Substitutions in a minibinder against a CMP/dCMP-type deaminase

The target is a CMP/dCMP-type deaminase domain-containing protein.

Target sequence: MMLDYALEKCREIPYVKHRQRVYSVITDKRGRIISESQNMYGKTHPVQKRYSLKAGLSDLRCEMHSELRSIILSKGKGYRIYVARVGADGRPLDAYPCPTCQMAINDHGKLKEVIVSIGK

Starting binder sequence: GFKEFEADLDVIFPFMNLLDAGLLPSVDEMERVANEMSANTSPETQEYFRDLVAAWKEARPKSPEEAMFIAIKHLLEQAEKVVAADDAANN

All structures and effects on binding described here are computed rather than measured, and each outcome reflects how a structure prediction model judges the interface.

1. The first candidate carries N17K in helix 1 of the binder, where Asn17 hydrogen-bonds to the backbone of target Arg61. The substitution is predicted to be neutral, and the starting design remains the incumbent. Lysine gives up the hydrogen bond and lies against target Leu60, while binder Phe13 gains contact with target Arg69. The new packing may offset the lost bond.

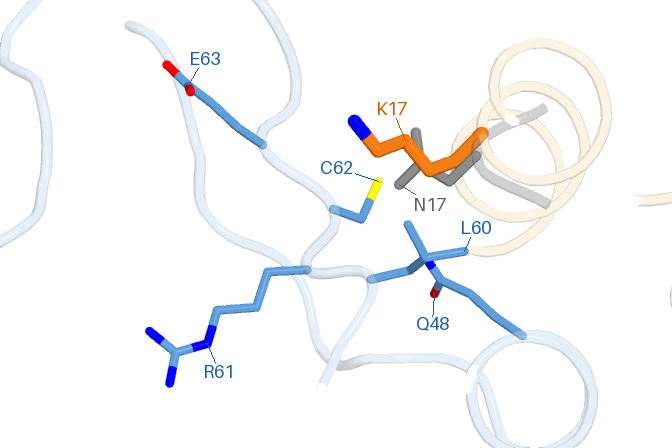
N17K near target Leu60, Arg61 and Cys62, with the old side chain in gray, the new one in orange and target residues in blue. Here and below, any dashes link polar atoms that lie close in one sampled model; only those that persist from model to model count as bonds in the text.

2. D20Q replaces a helix 1 aspartate that has no stable contact with the target. Computed binding goes up, and this candidate becomes the incumbent. Gln20 hydrogen-bonds to target Thr100, and binder Val11 and Leu23 settle against target His45 and Ala55, respectively. The longer, uncharged amide probably reaches a partner that the short carboxylate cannot.

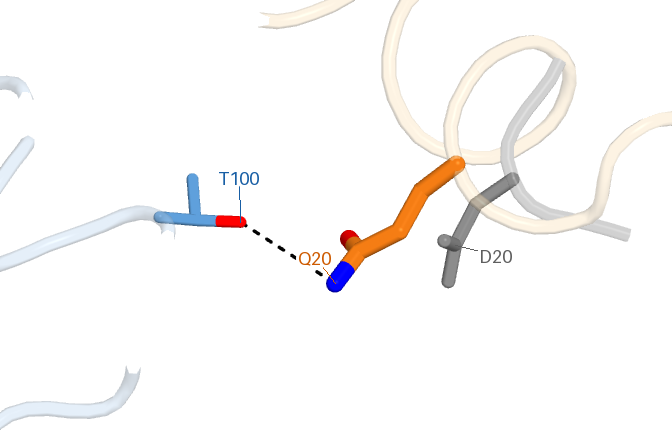
D20Q shown with target Thr100.

3. Binder Met16, also in helix 1, only grazes target Leu68. With M16I, the candidate scores level with the incumbent and is set aside. Isoleucine finds no lasting partner, binder Leu23 leaves target Ala55, and binder Val33 leaves target Tyr51. These contacts appear to matter little in this setting.

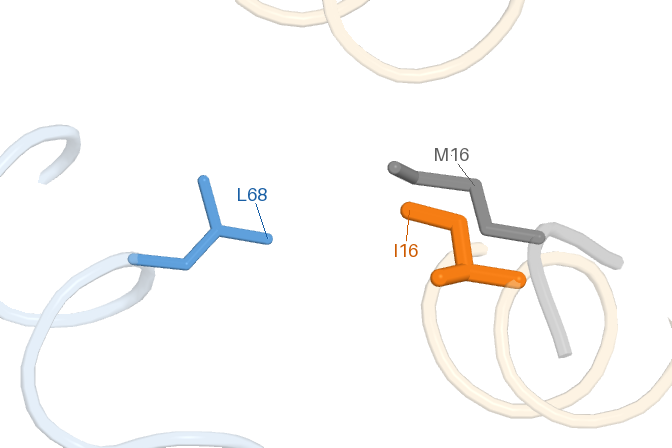
M16I shown with target Leu68.

4. E6M alters a helix 1 glutamate that forms a salt bridge with target Arg69 and rests against target Leu73. The substitution is predicted to be deleterious. Methionine keeps the Leu73 contact and adds target Ile72, but it has no charge to pair with the arginine. Extra nonpolar contact seems a poor exchange for the salt bridge.

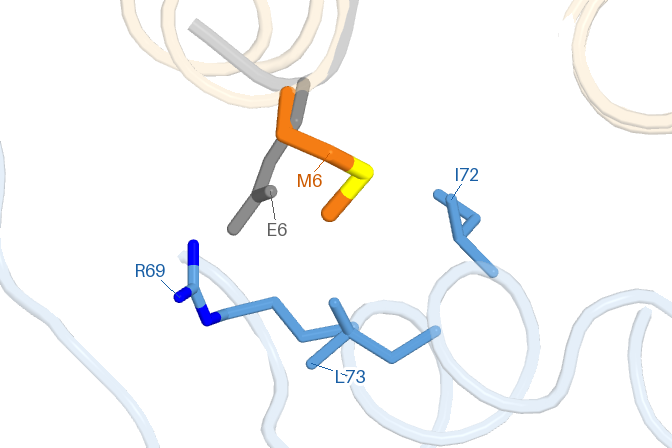
E6M beside target Arg69, Ile72 and Leu73.

5. E29H+L76Y changes two binder helices at once. Glu29 in helix 2 hydrogen-bonds to and lies against target Tyr51, while Leu76 in helix 4 touches target Ile71, Ile72 and Asp107. The pair scores below the incumbent. His29 preserves both interactions with Tyr51. Tyr76 trades target Ile72 for His108, to whose backbone it also hydrogen-bonds, and binder Glu6 loses its salt bridge to target Arg69. That loss may contribute, as it may with E6M, but the cost cannot be assigned to either substitution alone.

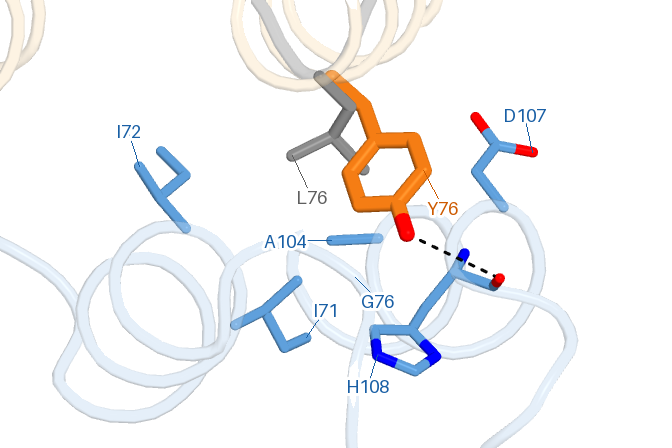
L76Y among target Ile71, Ile72, Asp107 and His108.

6. V33L lengthens a helix 2 side chain that sits against target Tyr51. Computed binding is essentially unchanged, so valine stays. Leucine holds the same contact, binder Leu18 reaches target Ser52, and binder Leu23 parts from target Ala55. Tyr51 loses its hydrogen bond to binder Glu29 but gains a bond and packing from binder Glu36, suggesting that this patch can rearrange around a slightly larger residue.

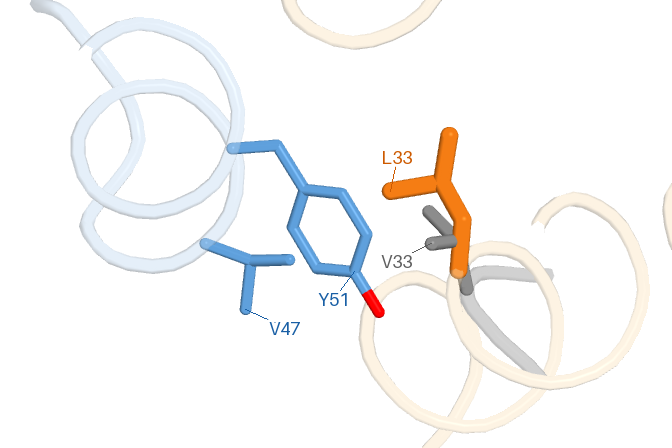
V33L beside target Val47 and Tyr51.

7. In helix 4, binder Leu75 leans on target Ile72, and L75F puts an aromatic ring in its place. This candidate scores far below the incumbent. The binder can no longer be placed reliably on the target, so the ring's contacts are unknown. One possibility is that rigid, bulky phenylalanine does not fit the space that leucine occupies.

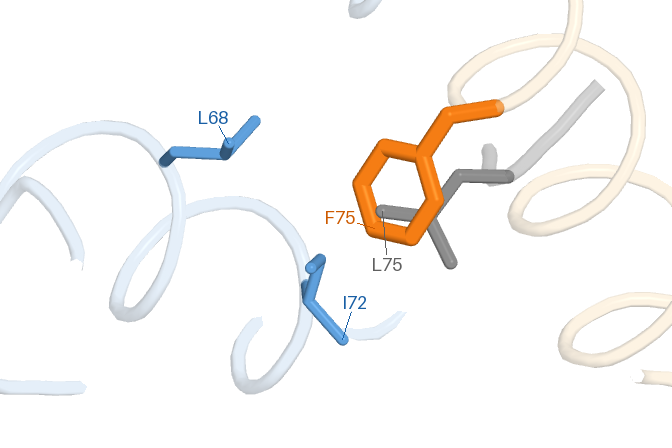
L75F shown with target Leu68 and Ile72.

8. I72Y acts on the binder's own Ile72, a helix 4 residue in contact with target Thr100, Met103 and Ala104. Computed binding goes down sharply. Again the prediction yields no trustworthy arrangement of the complex. A large ring with a polar tip may be hard to accommodate where a compact aliphatic group meets the target helix.

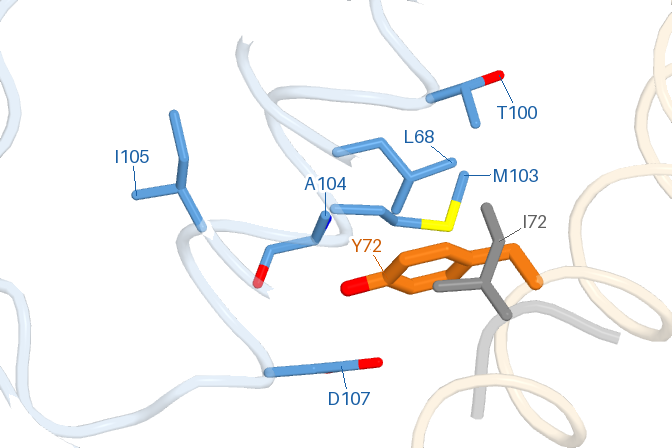
Binder I72Y with target Leu68, Thr100, Met103 and Ala104.

9. F13V shrinks the helix 1 residue that covers target Met64 and Leu68. The change is predicted to be deleterious. Valine still touches Met64 but falls short of Leu68, and binder Val11 loses target His45. The reach of the phenyl ring is probably needed to span this hydrophobic patch.

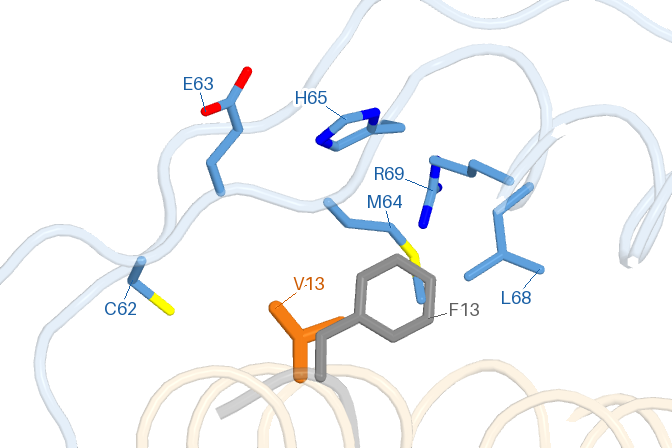
F13V near target Met64, Leu68 and Arg69.

10. V33F returns to the helix 2 valine beside target Tyr51. The candidate scores below the incumbent. Phenylalanine touches target Val47 as well as Tyr51, and binder Leu18 gains target Ser52. However, binder Glu29 loses its hydrogen bond to Tyr51, and binder Val11 and Pro14 both separate from target His45. Because the neutral V33L also breaks the Glu29 bond, the likelier explanation is that the larger ring disturbs the seating of helix 1 at His45.

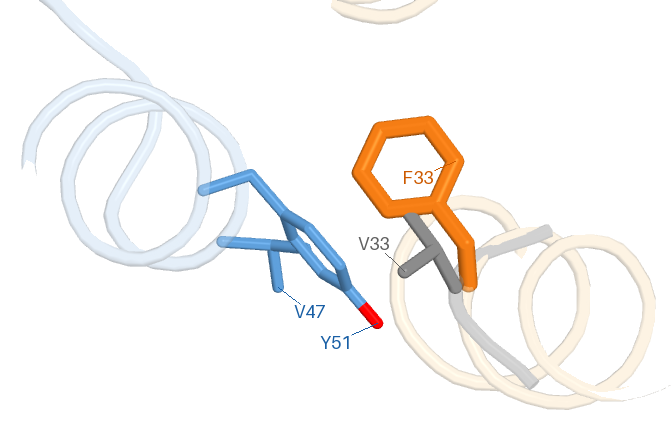
V33F beside target Val47 and Tyr51.

11. Near the start of helix 1, binder Phe2 lies across target Ile72, Leu73 and Lys75. With F2Q, computed binding goes down. The position of the binder becomes too uncertain to assign contacts to glutamine. A polar amide is presumably a poor stand-in for a ring that covers aliphatic side chains and the hydrocarbon stem of a lysine.

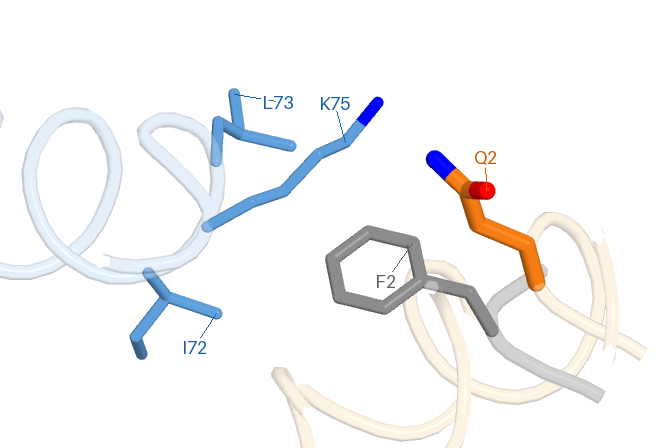
F2Q shown with target Ile72, Leu73 and Lys75.

12. L76N puts a small amide in place of the helix 4 leucine that touches target Ile71, Ile72 and Asp107. The substitution is predicted to be deleterious. Asparagine hydrogen-bonds to Asp107 but lets go of both isoleucines. A polar bond, which must compete with water, apparently does not repay the lost hydrophobic packing.

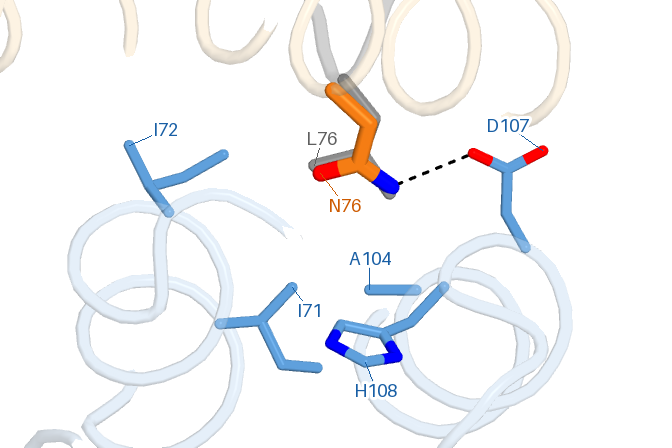
L76N among target Ile71, Ile72 and Asp107.

13. E65S shortens and neutralizes a helix 4 residue that just brushes target Met103. Computed binding holds steady, and the incumbent, still carrying only D20Q, is retained. Serine makes the same marginal contact, which suggests that neither length nor charge matters much at this edge of the interface.

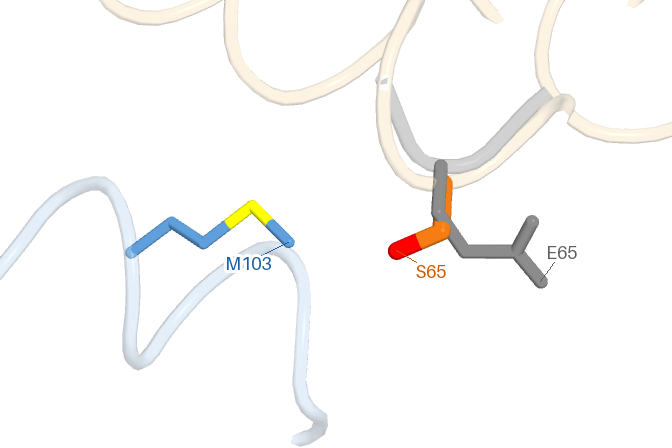
E65S shown with target Met103.

14. L76F+A79N combines two substitutions in helix 4. Leu76 contacts target Ile71, Ile72 and Asp107, whereas Ala79 has no consistent partner. The candidate scores far above the incumbent and replaces it. Phe76 nestles among target Leu68, Ile71, Ile72, Ile105, His108 and Gly109, while Asn79 rests on target Ile72 and hydrogen-bonds to its backbone. Nearby, binder Phe69 gains target Ala104, and binder Ile72 exchanges target Thr100 for Leu68 and Cys101. The ring plausibly fills a largely nonpolar groove between target helices while the amide secures its rim, although neither substitution is tested alone.

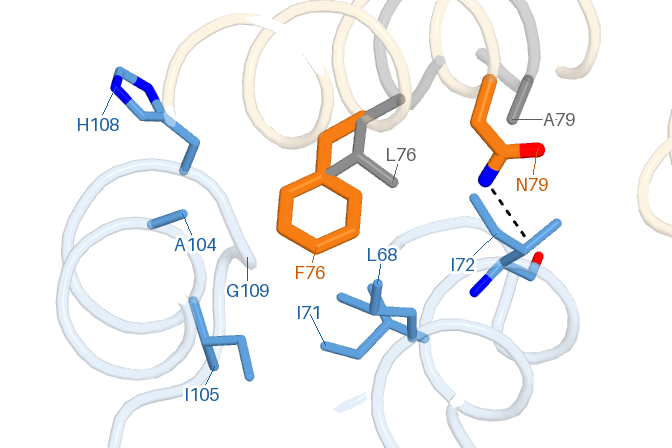
L76F+A79N with target Leu68, Ile71, Ile72, Ile105 and His108.

15. V11S replaces the helix 1 valine that lies against target His45. The change is predicted to be strongly deleterious. Serine makes no persistent contact, and the effects extend to helix 4. Although binder Phe76 gains target Ala104, binder Phe69, Ile72 and Lys73 lose target Ala104, Cys101 and His108, respectively. The nonpolar valine may help seat the whole binder, though its own modest contact hardly explains so large a drop.

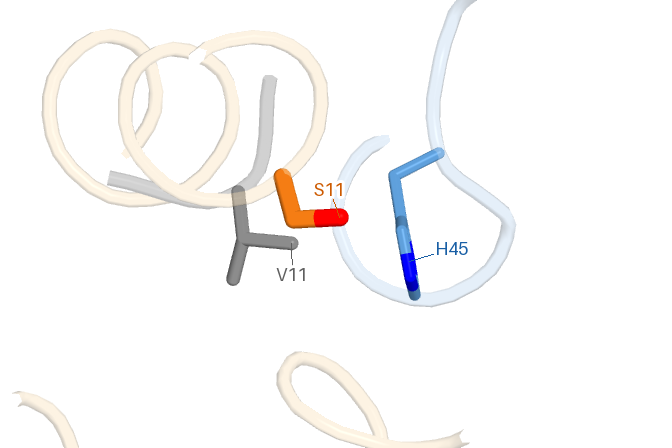
V11S beside target His45.

16. F69Y adds a hydroxyl to the helix 4 ring that rests on target Thr100, Met103 and Ala104. Computed binding goes up, and the substitution joins the incumbent. Tyr69 leaves Thr100, keeps Met103 and Ala104, and hydrogen-bonds to target Asp107 and His108. The benefit probably comes from reaching polar partners while preserving most of the ring's packing.

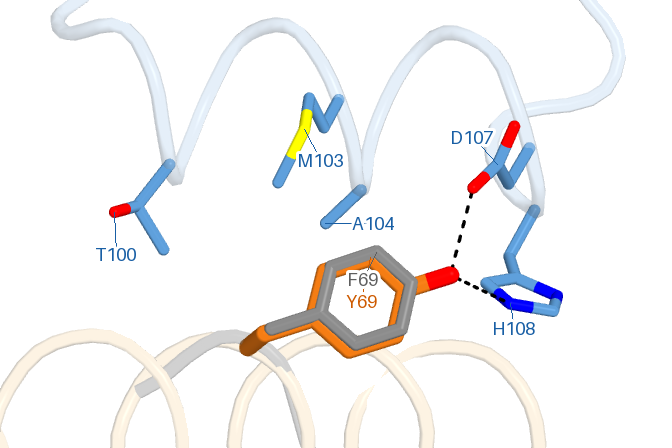
F69Y among target Thr100, Met103, Ala104, Asp107 and His108.

17. K73S+V83W alters two helix 4 residues: Lys73, which contacts target His108, and Val83, which contacts target Lys75. The pair scores far below the incumbent. Neither new side chain engages the target steadily, and the binder shifts position. Its Tyr69 loses the packing against target Met103 and Ala104 and the hydrogen bond to Asp107. The loss of lysine's long chain, the bulk of tryptophan or both could be responsible.

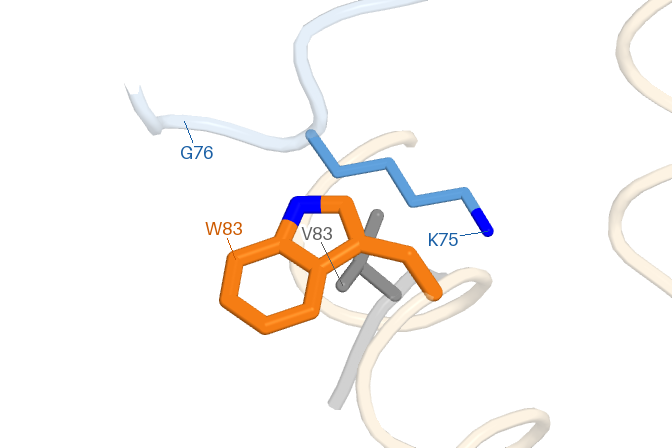
V83W near target Lys75 and Gly76.

18. Binder Leu23, in the loop after helix 1, makes only glancing contact with target Tyr51, Ala55 and Leu57. L23M is predicted to be neutral and is not carried forward. Methionine lies against target Tyr51 and Leu60. This peripheral site seems to accept either hydrophobic side chain, and closer contact brings no evident advantage.

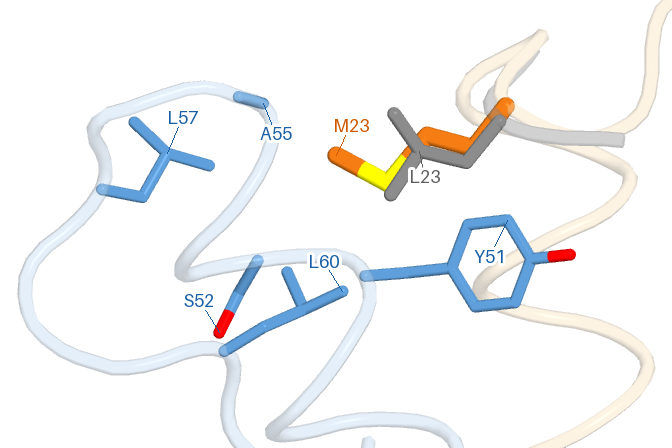
L23M with target Tyr51, Ala55, Leu57 and Leu60.

19. Q46K+N79L changes Gln46 in helix 3, which has no regular contact with the target, and Asn79 in helix 4, which touches target Ile72 and bonds to its backbone. Computed binding goes down steeply. Lys46 also lacks a partner, while Leu79 keeps the packing but cannot form the side-chain hydrogen bond. Binder Phe13, Val33 and Ile72 gain contacts, but binder Phe2, Leu24 and Tyr69 lose target Ile72, Tyr51 and Ala104, respectively. The missing hydrogen bond is a plausible cause, though an indirect effect of Lys46 cannot be excluded.

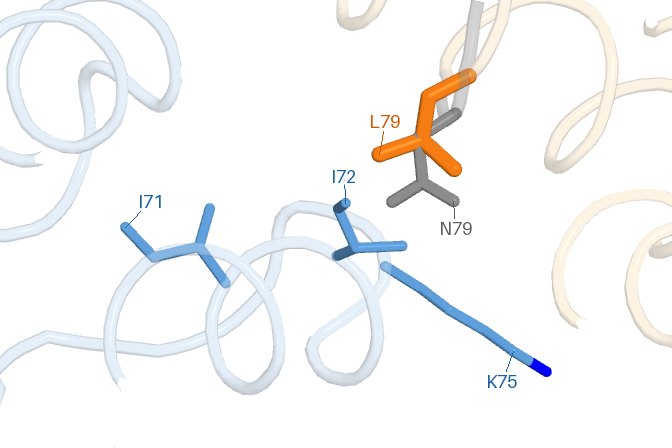
N79L beside target Ile71, Ile72 and Lys75.

The best design overall is candidate 16, which carries D20Q+F69Y+L76F+A79N. Its computed binding is far above that of the starting design, and its interface is predicted with confidence.

Final binder sequence: GFKEFEADLDVIFPFMNLLQAGLLPSVDEMERVANEMSANTSPETQEYFRDLVAAWKEARPKSPEEAMYIAIKHLFEQNEKVVAADDAANN

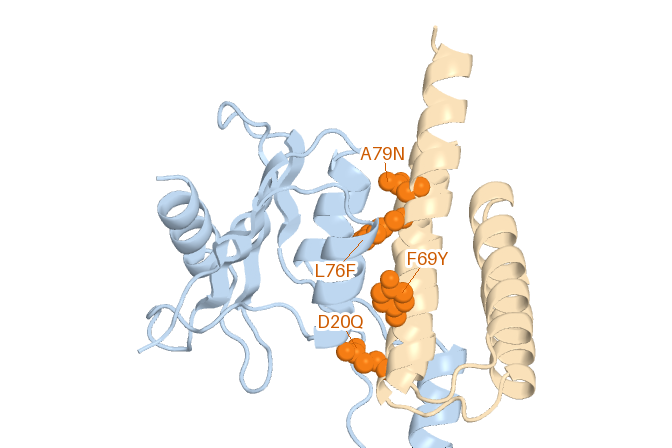
The final complex, with the target in pale blue, the binder in pale orange and the side chains that differ from the start as orange spheres.

Against this target, the predictions favor well-fitted hydrophobic side chains along the helices that bear target Leu68, Ile72 and Ala104. Binder helix 1 supplies Phe2, Leu9 and Phe13, and helix 4 supplies aliphatic residues at positions 72 and 75, along with Phe76 in combination with Asn79. A second patch, around target His45, Val47 and Tyr51, is met by binder Pro14, Leu18, Leu24, Met37 and valine or leucine at position 33.

The favored polar groups border this packing. Binder Glu6 pairs with target Arg69, binder Tyr69 reaches target Asp107 and His108, and binder Asn79 bonds to the backbone of target Ile72. The final model also has salt bridges from binder Glu36 and Glu80 to target Arg50 and Lys110, respectively, although no candidate probes them. Glutamine is preferred to aspartate at binder position 20 and valine to serine at 11, even though neither is among the final model's main contacts.

The predictions disfavor aromatic bulk at binder positions 33, 72 and 75, a small side chain at 13, small or amide-bearing polar replacements at 2, 11 and 76, and loss of the charge at 6. They also weigh against K73S+V83W and Q46K+N79L as pairs. Positions 16, 17, 23 and 65 tolerate the substitutions tried, with no predicted gain.